# Fitting a nanobody to a DUF4890 domain-containing protein

An exposed tyrosine, flanked by lysines and glutamates, marks a largely helical site on the target, a DUF4890 domain-containing protein from Chitinophagaceae. The binder is a nanobody.

Target sequence: MKRVLLWLMLLLSGLATRVNAQDLQKMQQRQKAAIQSAFRKKQVTPKEYYKLQEEQEVIRKAMERAKADDYLSPKEQNEIYGKLQRAEKRLRKYKTNREVY

Starting nanobody: QVQLVETGGGLVQPGGSLRLSCTASGFISKLSPMTWYRQAPGKQRELVAVIALQTNITNYTDSVRGRFTISRDNTKNMVYLQMNSLKPEDTAVYYCNVYPSNSWGQGTQVTVSS

This is the structural model for those sequences.
Amino acid sequence: MKRVLLWLMLLLSGLATRVNAQDLQKMQQRQKAAIQSAFRKKQVTPKEYYKLQEEQEVIRKAMERAKADDYLSPKEQNEIYGKLQRAEKRLRKYKTNREVY
Amino acid sequence: QVQLVETGGGLVQPGGSLRLSCTASGFISKLSPMTWYRQAPGKQRELVAVIALQTNITNYTDSVRGRFTISRDNTKNMVYLQMNSLKPEDTAVYYCNVYPSNSWGQGTQVTVSS
């Protein structure tokens, strides 16, 4: 039982540690679509929508810099992934808070 | 900063129509939505309609849905509010705004009275 759990933890760690630039771009495109859907459904206020869009622009600029070099270092990938995860969390918070139109 | 000018208000009978215009001068990020608000005497300013500048997705407060239409000129920093089937409860000063601006225009008075 202990050894099976350790192997599952190692497998999850291995899968979680590598995200390439193409995956990051797909993640951002999905987030951008989710932001527009939330706005269309009145799940985020105009103020919240602007803040989400501003955060997406920061992510876009970070990815654009990496494209100029034709290389995205592992450090840069992790930083952009972290930004995408924080943006996802913020969208979920805005969709579930009590802010009204 | 952004300067906002609202025009097109007036006095109309119930069931009438008005078209409001908002001209924004200065820089407006395409990330920002443009909004119409209204404020009746003794009440807080309330959101009426919103349009996202990048996608033209619109939304409305429930009391105006189906009667009001927000639109924009794609080539200008102009936003419109077509108001049909006006009711006395629509009487207010109407303002446009763009987040994160702290500035408000003078607004335009809409009065619906028999």

Numbering runs sequentially along each chain and follows no antibody scheme. All structures and outcomes here are computed predictions about the interface, and none is measured.

That tyrosine is the target's Tyr50. At the start it is surrounded by the binder's Leu31, Ser32 and Pro33 from the CDR1 loop, and Tyr99 and Pro100 from CDR3. The binder's CDR2 covers the neighbouring surface around target Phe39 and Tyr49. Each round mutates the best design so far and is compared with it, and only improvements are carried forward.

1. Provided leucine is present in place of Pro33 in CDR1, the binder's hold on the target is predicted to tighten. Proline touches target Pro46, Tyr49 and Tyr50, whereas leucine leaves Tyr50. The binder loses some packing elsewhere, but its Thr55 and Asn59 gain hydrogen bonds to target Tyr49 and Tyr101, respectively. The larger side chain may therefore help by reseating the interface. Leu33 is carried forward.

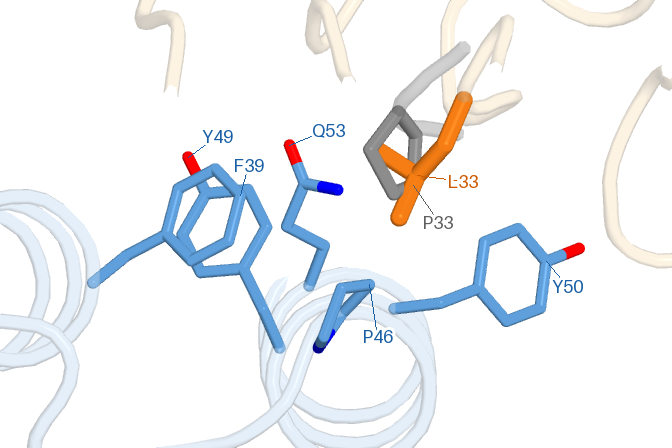
Leucine (orange) in place of Pro33 (gray), with target Phe39, Pro46, Tyr49, Tyr50 and Gln53 in blue. Each close-up shows one of several predicted models, with close polar atoms joined by dashes; the discussion ignores those that don't recur across predictions.

2. With arginine in place of Gln54 in CDR2 and asparagine in place of Tyr99 in CDR3, predicted affinity stands below that of the best design so far. Glutamine only grazes target Gln53; arginine forms a salt bridge with target Glu57 but also approaches the positive Lys32 and Arg60. Asparagine gives up the tyrosine's packing against target Lys47 and Tyr50 for contact with Pro46. Repulsion, the missing ring, or both could be responsible.

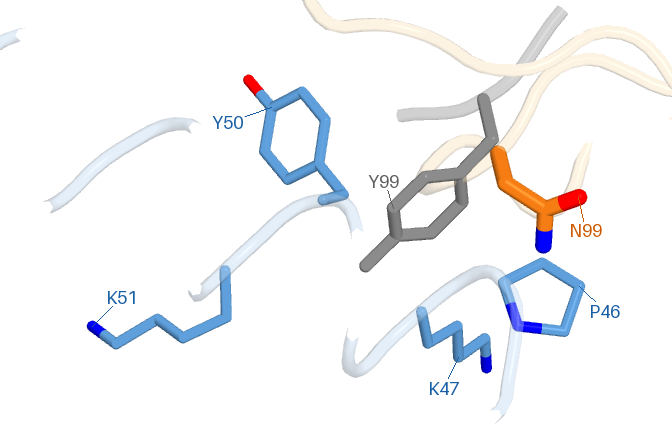
Asparagine in place of Tyr99, with target Pro46, Lys47, Tyr50 and Lys51.

3. On this prediction, tryptophan in place of Leu31 in CDR1 would make binding weaker. Leucine lies against target Tyr50, Gln53 and Glu57, with a hydrogen bond from its backbone to Gln53. Tryptophan keeps only the Glu57 contact, which suggests that its broad, rigid ring cannot settle against this stretch of helix.

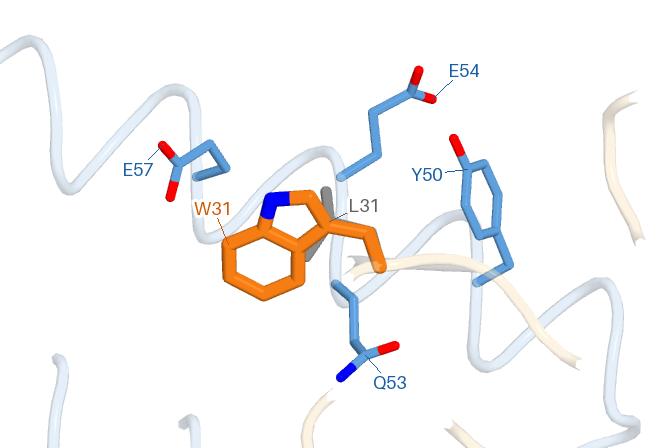
Tryptophan in place of Leu31, with target Tyr50, Gln53, Glu54 and Glu57.

4. With glutamate in place of Ile57 and phenylalanine in place of Asn59, both in CDR2, the binder's hold is expected to loosen greatly. Isoleucine rests on target Gln36, Phe39 and Arg40, while asparagine hydrogen-bonds to the target's Phe39 backbone and to Tyr101. The variant cannot be placed reliably, so its contacts are unknown. Burying a charge and losing hydrogen bonds are both plausible costs.

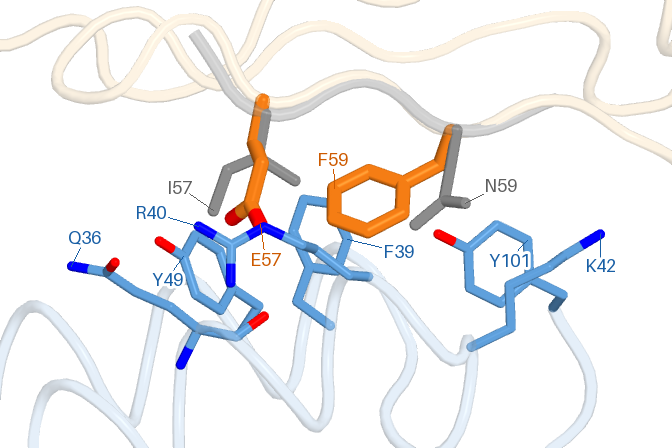
Glutamate in place of Ile57 and phenylalanine in place of Asn59, overlaid on the earlier pose with target Phe39, Arg40, Lys42 and Tyr101.

5. Modelled affinity with aspartate in place of both Ser101 and Asn102 in CDR3 falls far below that of the best design so far. Neither original residue touches the target consistently, and the variant's position is uncertain, so contacts do not explain the result. Adjacent negative charges might disturb the loop that carries the binder's Tyr99 and Pro100.

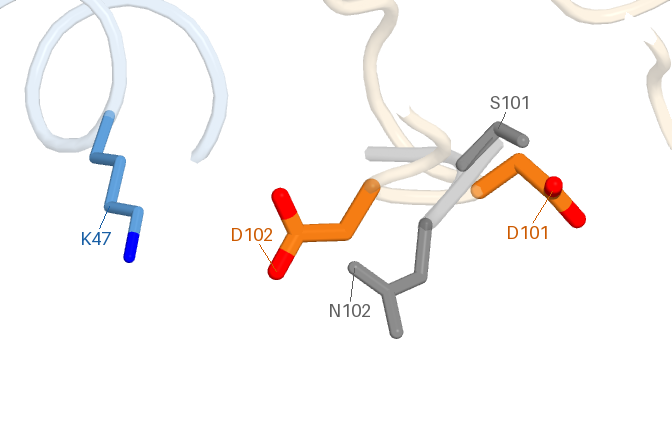
Aspartates in place of Ser101 and Asn102, with target Lys47.

6. Isoleucine in place of Leu31, together with histidine in place of Tyr99, would make binding much weaker on this prediction. Both original residues lean on target Tyr50, from different loops, and no dependable arrangement emerges for their replacements. Isoleucine branches closer to the backbone than leucine, and histidine is smaller and more polar than tyrosine; either could spoil the fit.

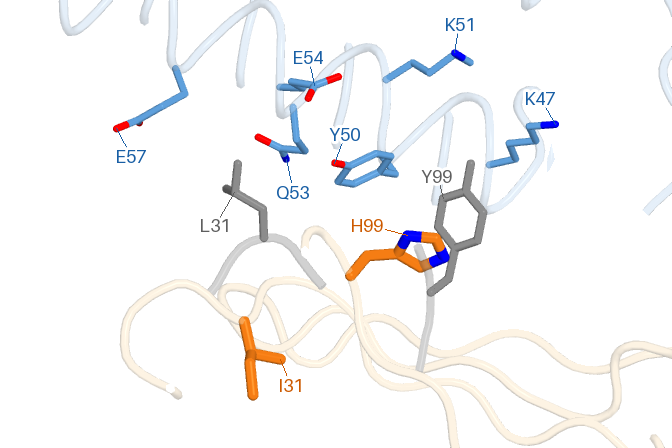
Isoleucine in place of Leu31 and histidine in place of Tyr99, with target Lys47, Tyr50, Gln53 and Glu57.

7. Given valine in place of Leu31 and aspartate in place of Ile57, the predicted hold loosens sharply. Valine retains target Tyr50 but loses Gln53 and Glu57. Aspartate still touches target Gln36 and Phe39, and adds a salt bridge to Arg40 and a hydrogen bond to Tyr49. These bonds may not repay the cost of stripping water from a carboxylate, although valine's shorter reach could equally explain the loss.

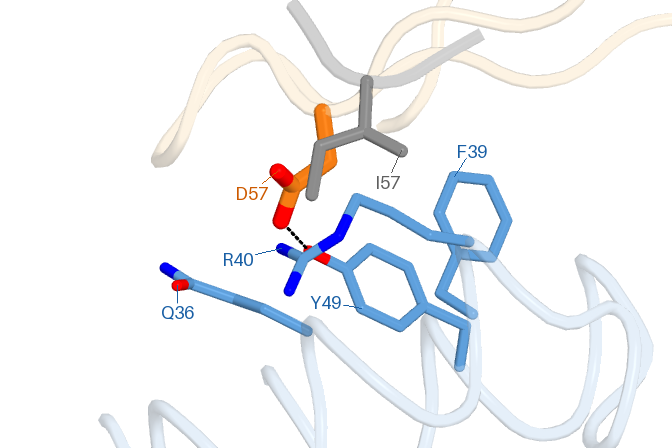
Aspartate in place of Ile57, with target Gln36, Phe39, Arg40 and Tyr49.

8. With threonine in place of Leu31 and alanine in place of Gln54, computed affinity lies below that of the best design so far. Threonine touches target Gln53 and hydrogen-bonds to Glu54, but lacks leucine's packing against Tyr50 and Glu57. Alanine, like glutamine, only brushes target Gln53. The contacts point toward position 31, though the two mutations are not tested separately.

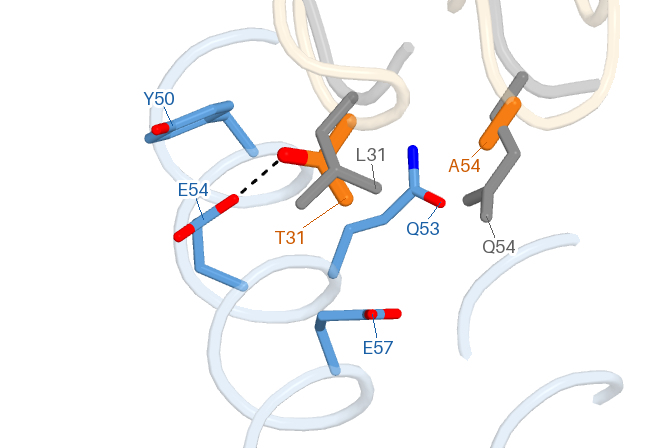
Threonine in place of Leu31 and alanine in place of Gln54, with target Tyr50, Gln53, Glu54 and Glu57.

9. As modelled, phenylalanine in place of Tyr99 would leave binding about the same. Either ring lies against target Lys47 and Tyr50, so the ring appears to do the work, with little help from the hydroxyl. Tyr99 stays.

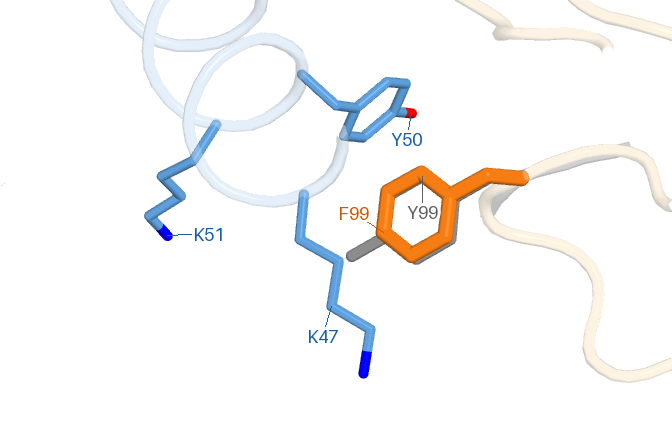
Phenylalanine in place of Tyr99, with target Lys47, Tyr50 and Lys51.

10. Provided alanine stands in place of Ser32 and leucine in place of Ile57, the hold is predicted to tighten. Position 32 skims target Tyr50 before and after, while Leu57 keeps target Gln36 and Phe39 and releases Arg40. The binder's Leu31 gains target Glu54, its Leu33 moves from target Tyr49 to Tyr50, and its Asn59 now also rests on target Phe39, while some other packing is lost. A better overall seating seems likely, but neither mutation can take sole credit. Both are carried forward.

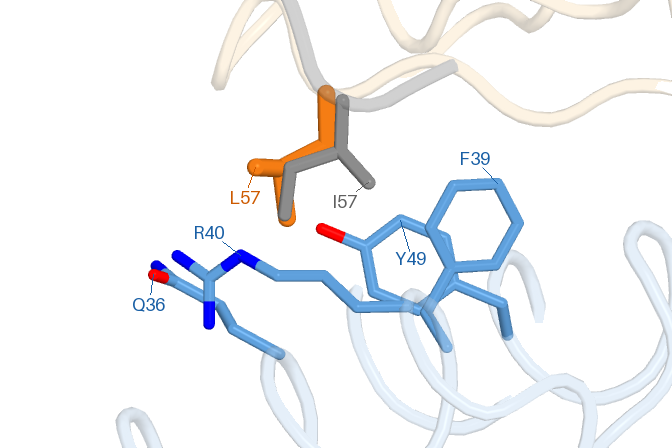
Leucine in place of Ile57, with target Gln36, Phe39, Arg40 and Tyr49.

11. Predicted affinity with methionine in place of Leu33 and tyrosine in place of Ala52 in CDR2 stands far below that of the best design so far. Beforehand, leucine meets target Pro46 and Tyr50, and alanine sits against target Tyr49; afterwards, the binder has no trustworthy placement. A ring may be too large where a methyl group fits, but methionine's share is unknown.

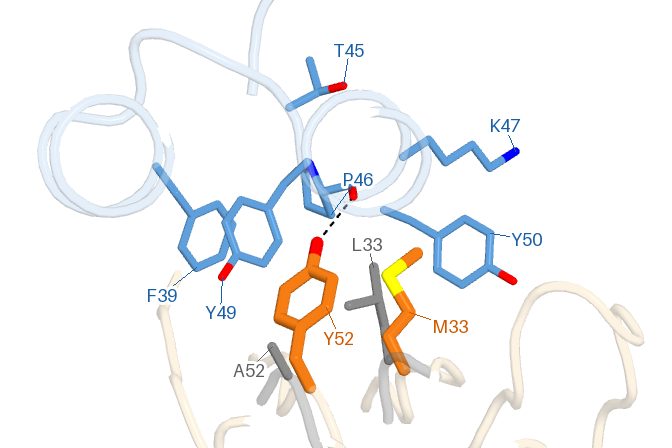
Methionine in place of Leu33 and tyrosine in place of Ala52, with target Phe39, Pro46, Tyr49 and Tyr50.

12. On this prediction, phenylalanine in place of Leu33 would make little difference to binding. The ring keeps leucine's contacts with target Pro46 and Tyr50 and reaches Lys47. Elsewhere the binder's Leu31 regains target Gln53, while its Val50 loses target Phe39. Gains and losses seem to cancel, and Leu33 stays.

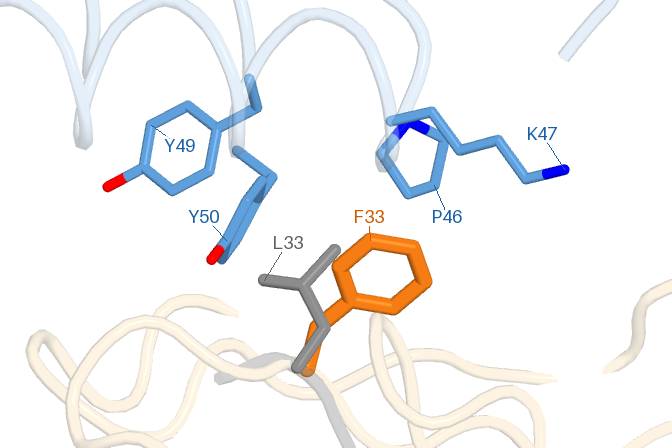
Phenylalanine in place of Leu33, with target Pro46, Lys47, Tyr49 and Tyr50.

13. With methionine in place of Gln54, the binder's grip is expected to hold roughly steady. Both side chains make only glancing contact with target Gln53 and Glu57, so the more hydrophobic one probably finds little to bury itself against. Gln54 stays.

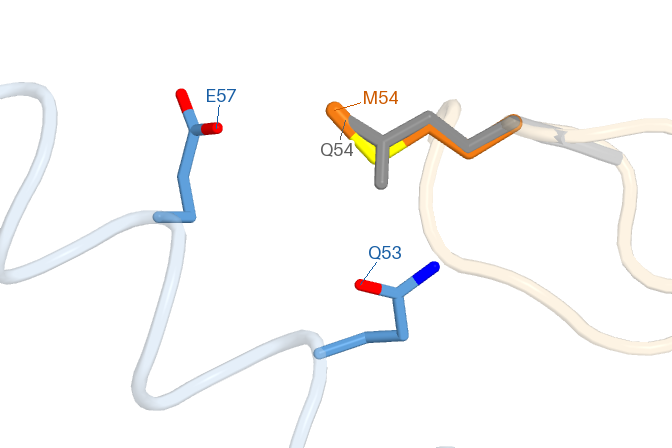
Methionine in place of Gln54, with target Gln53 and Glu57.

14. With glycine in place of Leu33 and tyrosine in place of Asn59, modelled affinity is far below that of the best design so far. Glycine has no side chain to offer target Pro46 and Tyr50. Tyrosine removes the compact amide that hydrogen-bonds to the target backbone at Phe39 and Arg40. Either loss could matter, and the variant's structure is too uncertain to reveal new contacts.

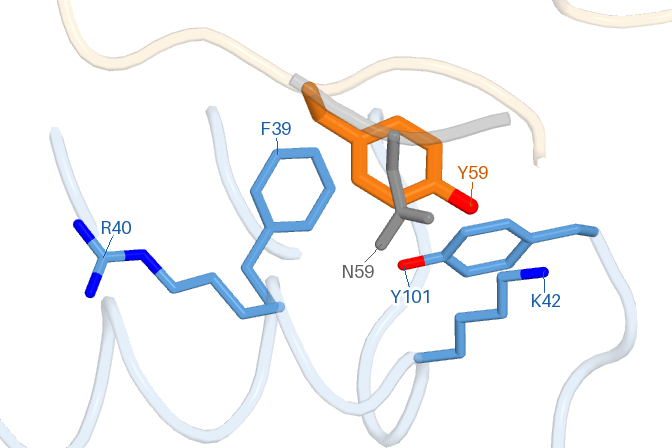
Tyrosine in place of Asn59, with target Phe39, Arg40, Lys42 and Tyr101.

15. Methionine in place of Leu31, with phenylalanine in place of Tyr99, would make predicted binding weaker. Leucine touches target Tyr50 and Glu54, whereas methionine leaves Tyr50 and lies along Gln53, Glu54 and Glu57. Phenylalanine preserves the tyrosine's contacts and is about neutral alone in round 9, so methionine is the likelier cause, perhaps because it trades an aromatic partner for polar ones.

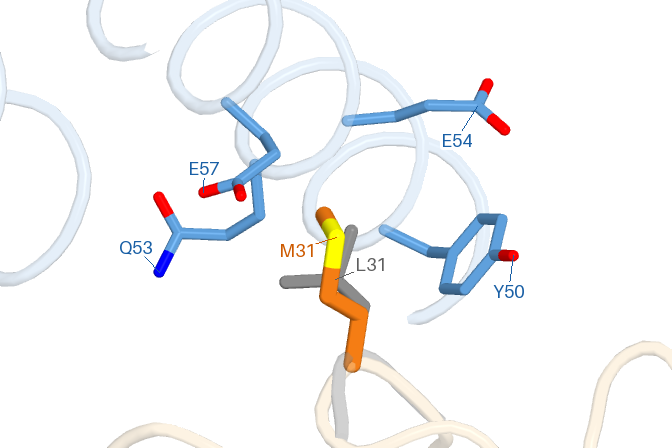
Methionine in place of Leu31, with target Tyr50, Gln53, Glu54 and Glu57.

16. Once asparagine is present in place of Pro100 in CDR3, the computed hold loosens greatly. Proline rests against target Tyr50; asparagine finds no lasting partner, and the binder's Leu31 also loses that tyrosine. A backbone hydrogen bond from Leu31 to target Gln53 and packing of Leu33 against target Tyr49 return without compensating. Proline probably supplies both a nonpolar face and a restraint on the loop.

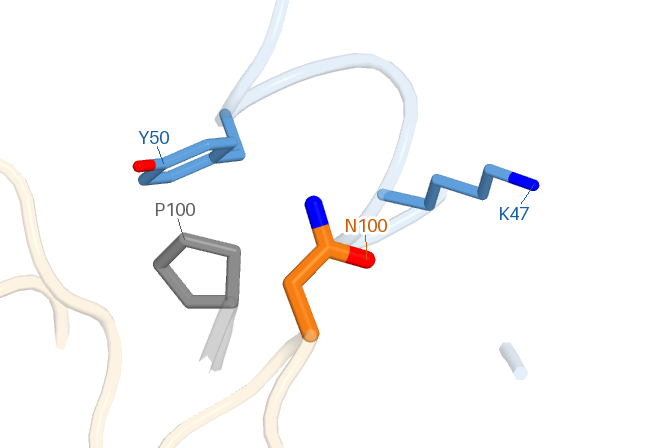
Asparagine in place of Pro100, with target Lys47 and Tyr50.

The best design overall comes from round 10, with alanine in place of Ser32 and leucine in place of both Pro33 and Ile57. It is predicted to bind far better than the starting nanobody, and its interface is modelled with confidence.

Final nanobody: QVQLVETGGGLVQPGGSLRLSCTASGFISKLALMTWYRQAPGKQRELVAVIALQTNLTNYTDSVRGRFTISRDNTKNMVYLQMNSLKPEDTAVYYCNVYPSNSWGQGTQVTVSS

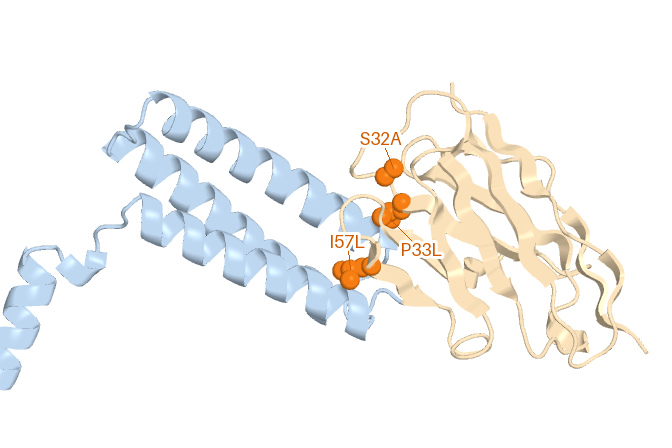
The final complex, with the target pale blue, the binder pale orange, and its Ala32, Leu33 and Leu57 side chains as orange spheres.

The predictions favor a binder that encloses target Tyr50 with nonpolar side chains: leucine at 31, leucine or phenylalanine at 33, tyrosine or phenylalanine at 99, and proline at 100. Around target Phe39 and Tyr49, they favor leucine at 57 (tested only alongside Ala32), probably a small residue at 52, and asparagine at 59 to bond with the target backbone. The binder's Val50 packing, Thr55 hydrogen bond, and salt bridges from Lys30 and Asp62 to target Glu57 and Lys42 also appear in the model but are untested. Binder position 54 is peripheral and accepts methionine.

The clearest things to avoid are tryptophan at 31, asparagine in place of Pro100, and paired aspartates at 101 and 102. Rounds that combine mutations also caution against other replacements for Leu31, acids at 57, aromatic rings at 52 or 59, glycine or methionine at 33, arginine at 54, and smaller polar residues at 99. Although the site is rich in charged residues, its predicted preference is for well-fitted nonpolar packing over added salt bridges.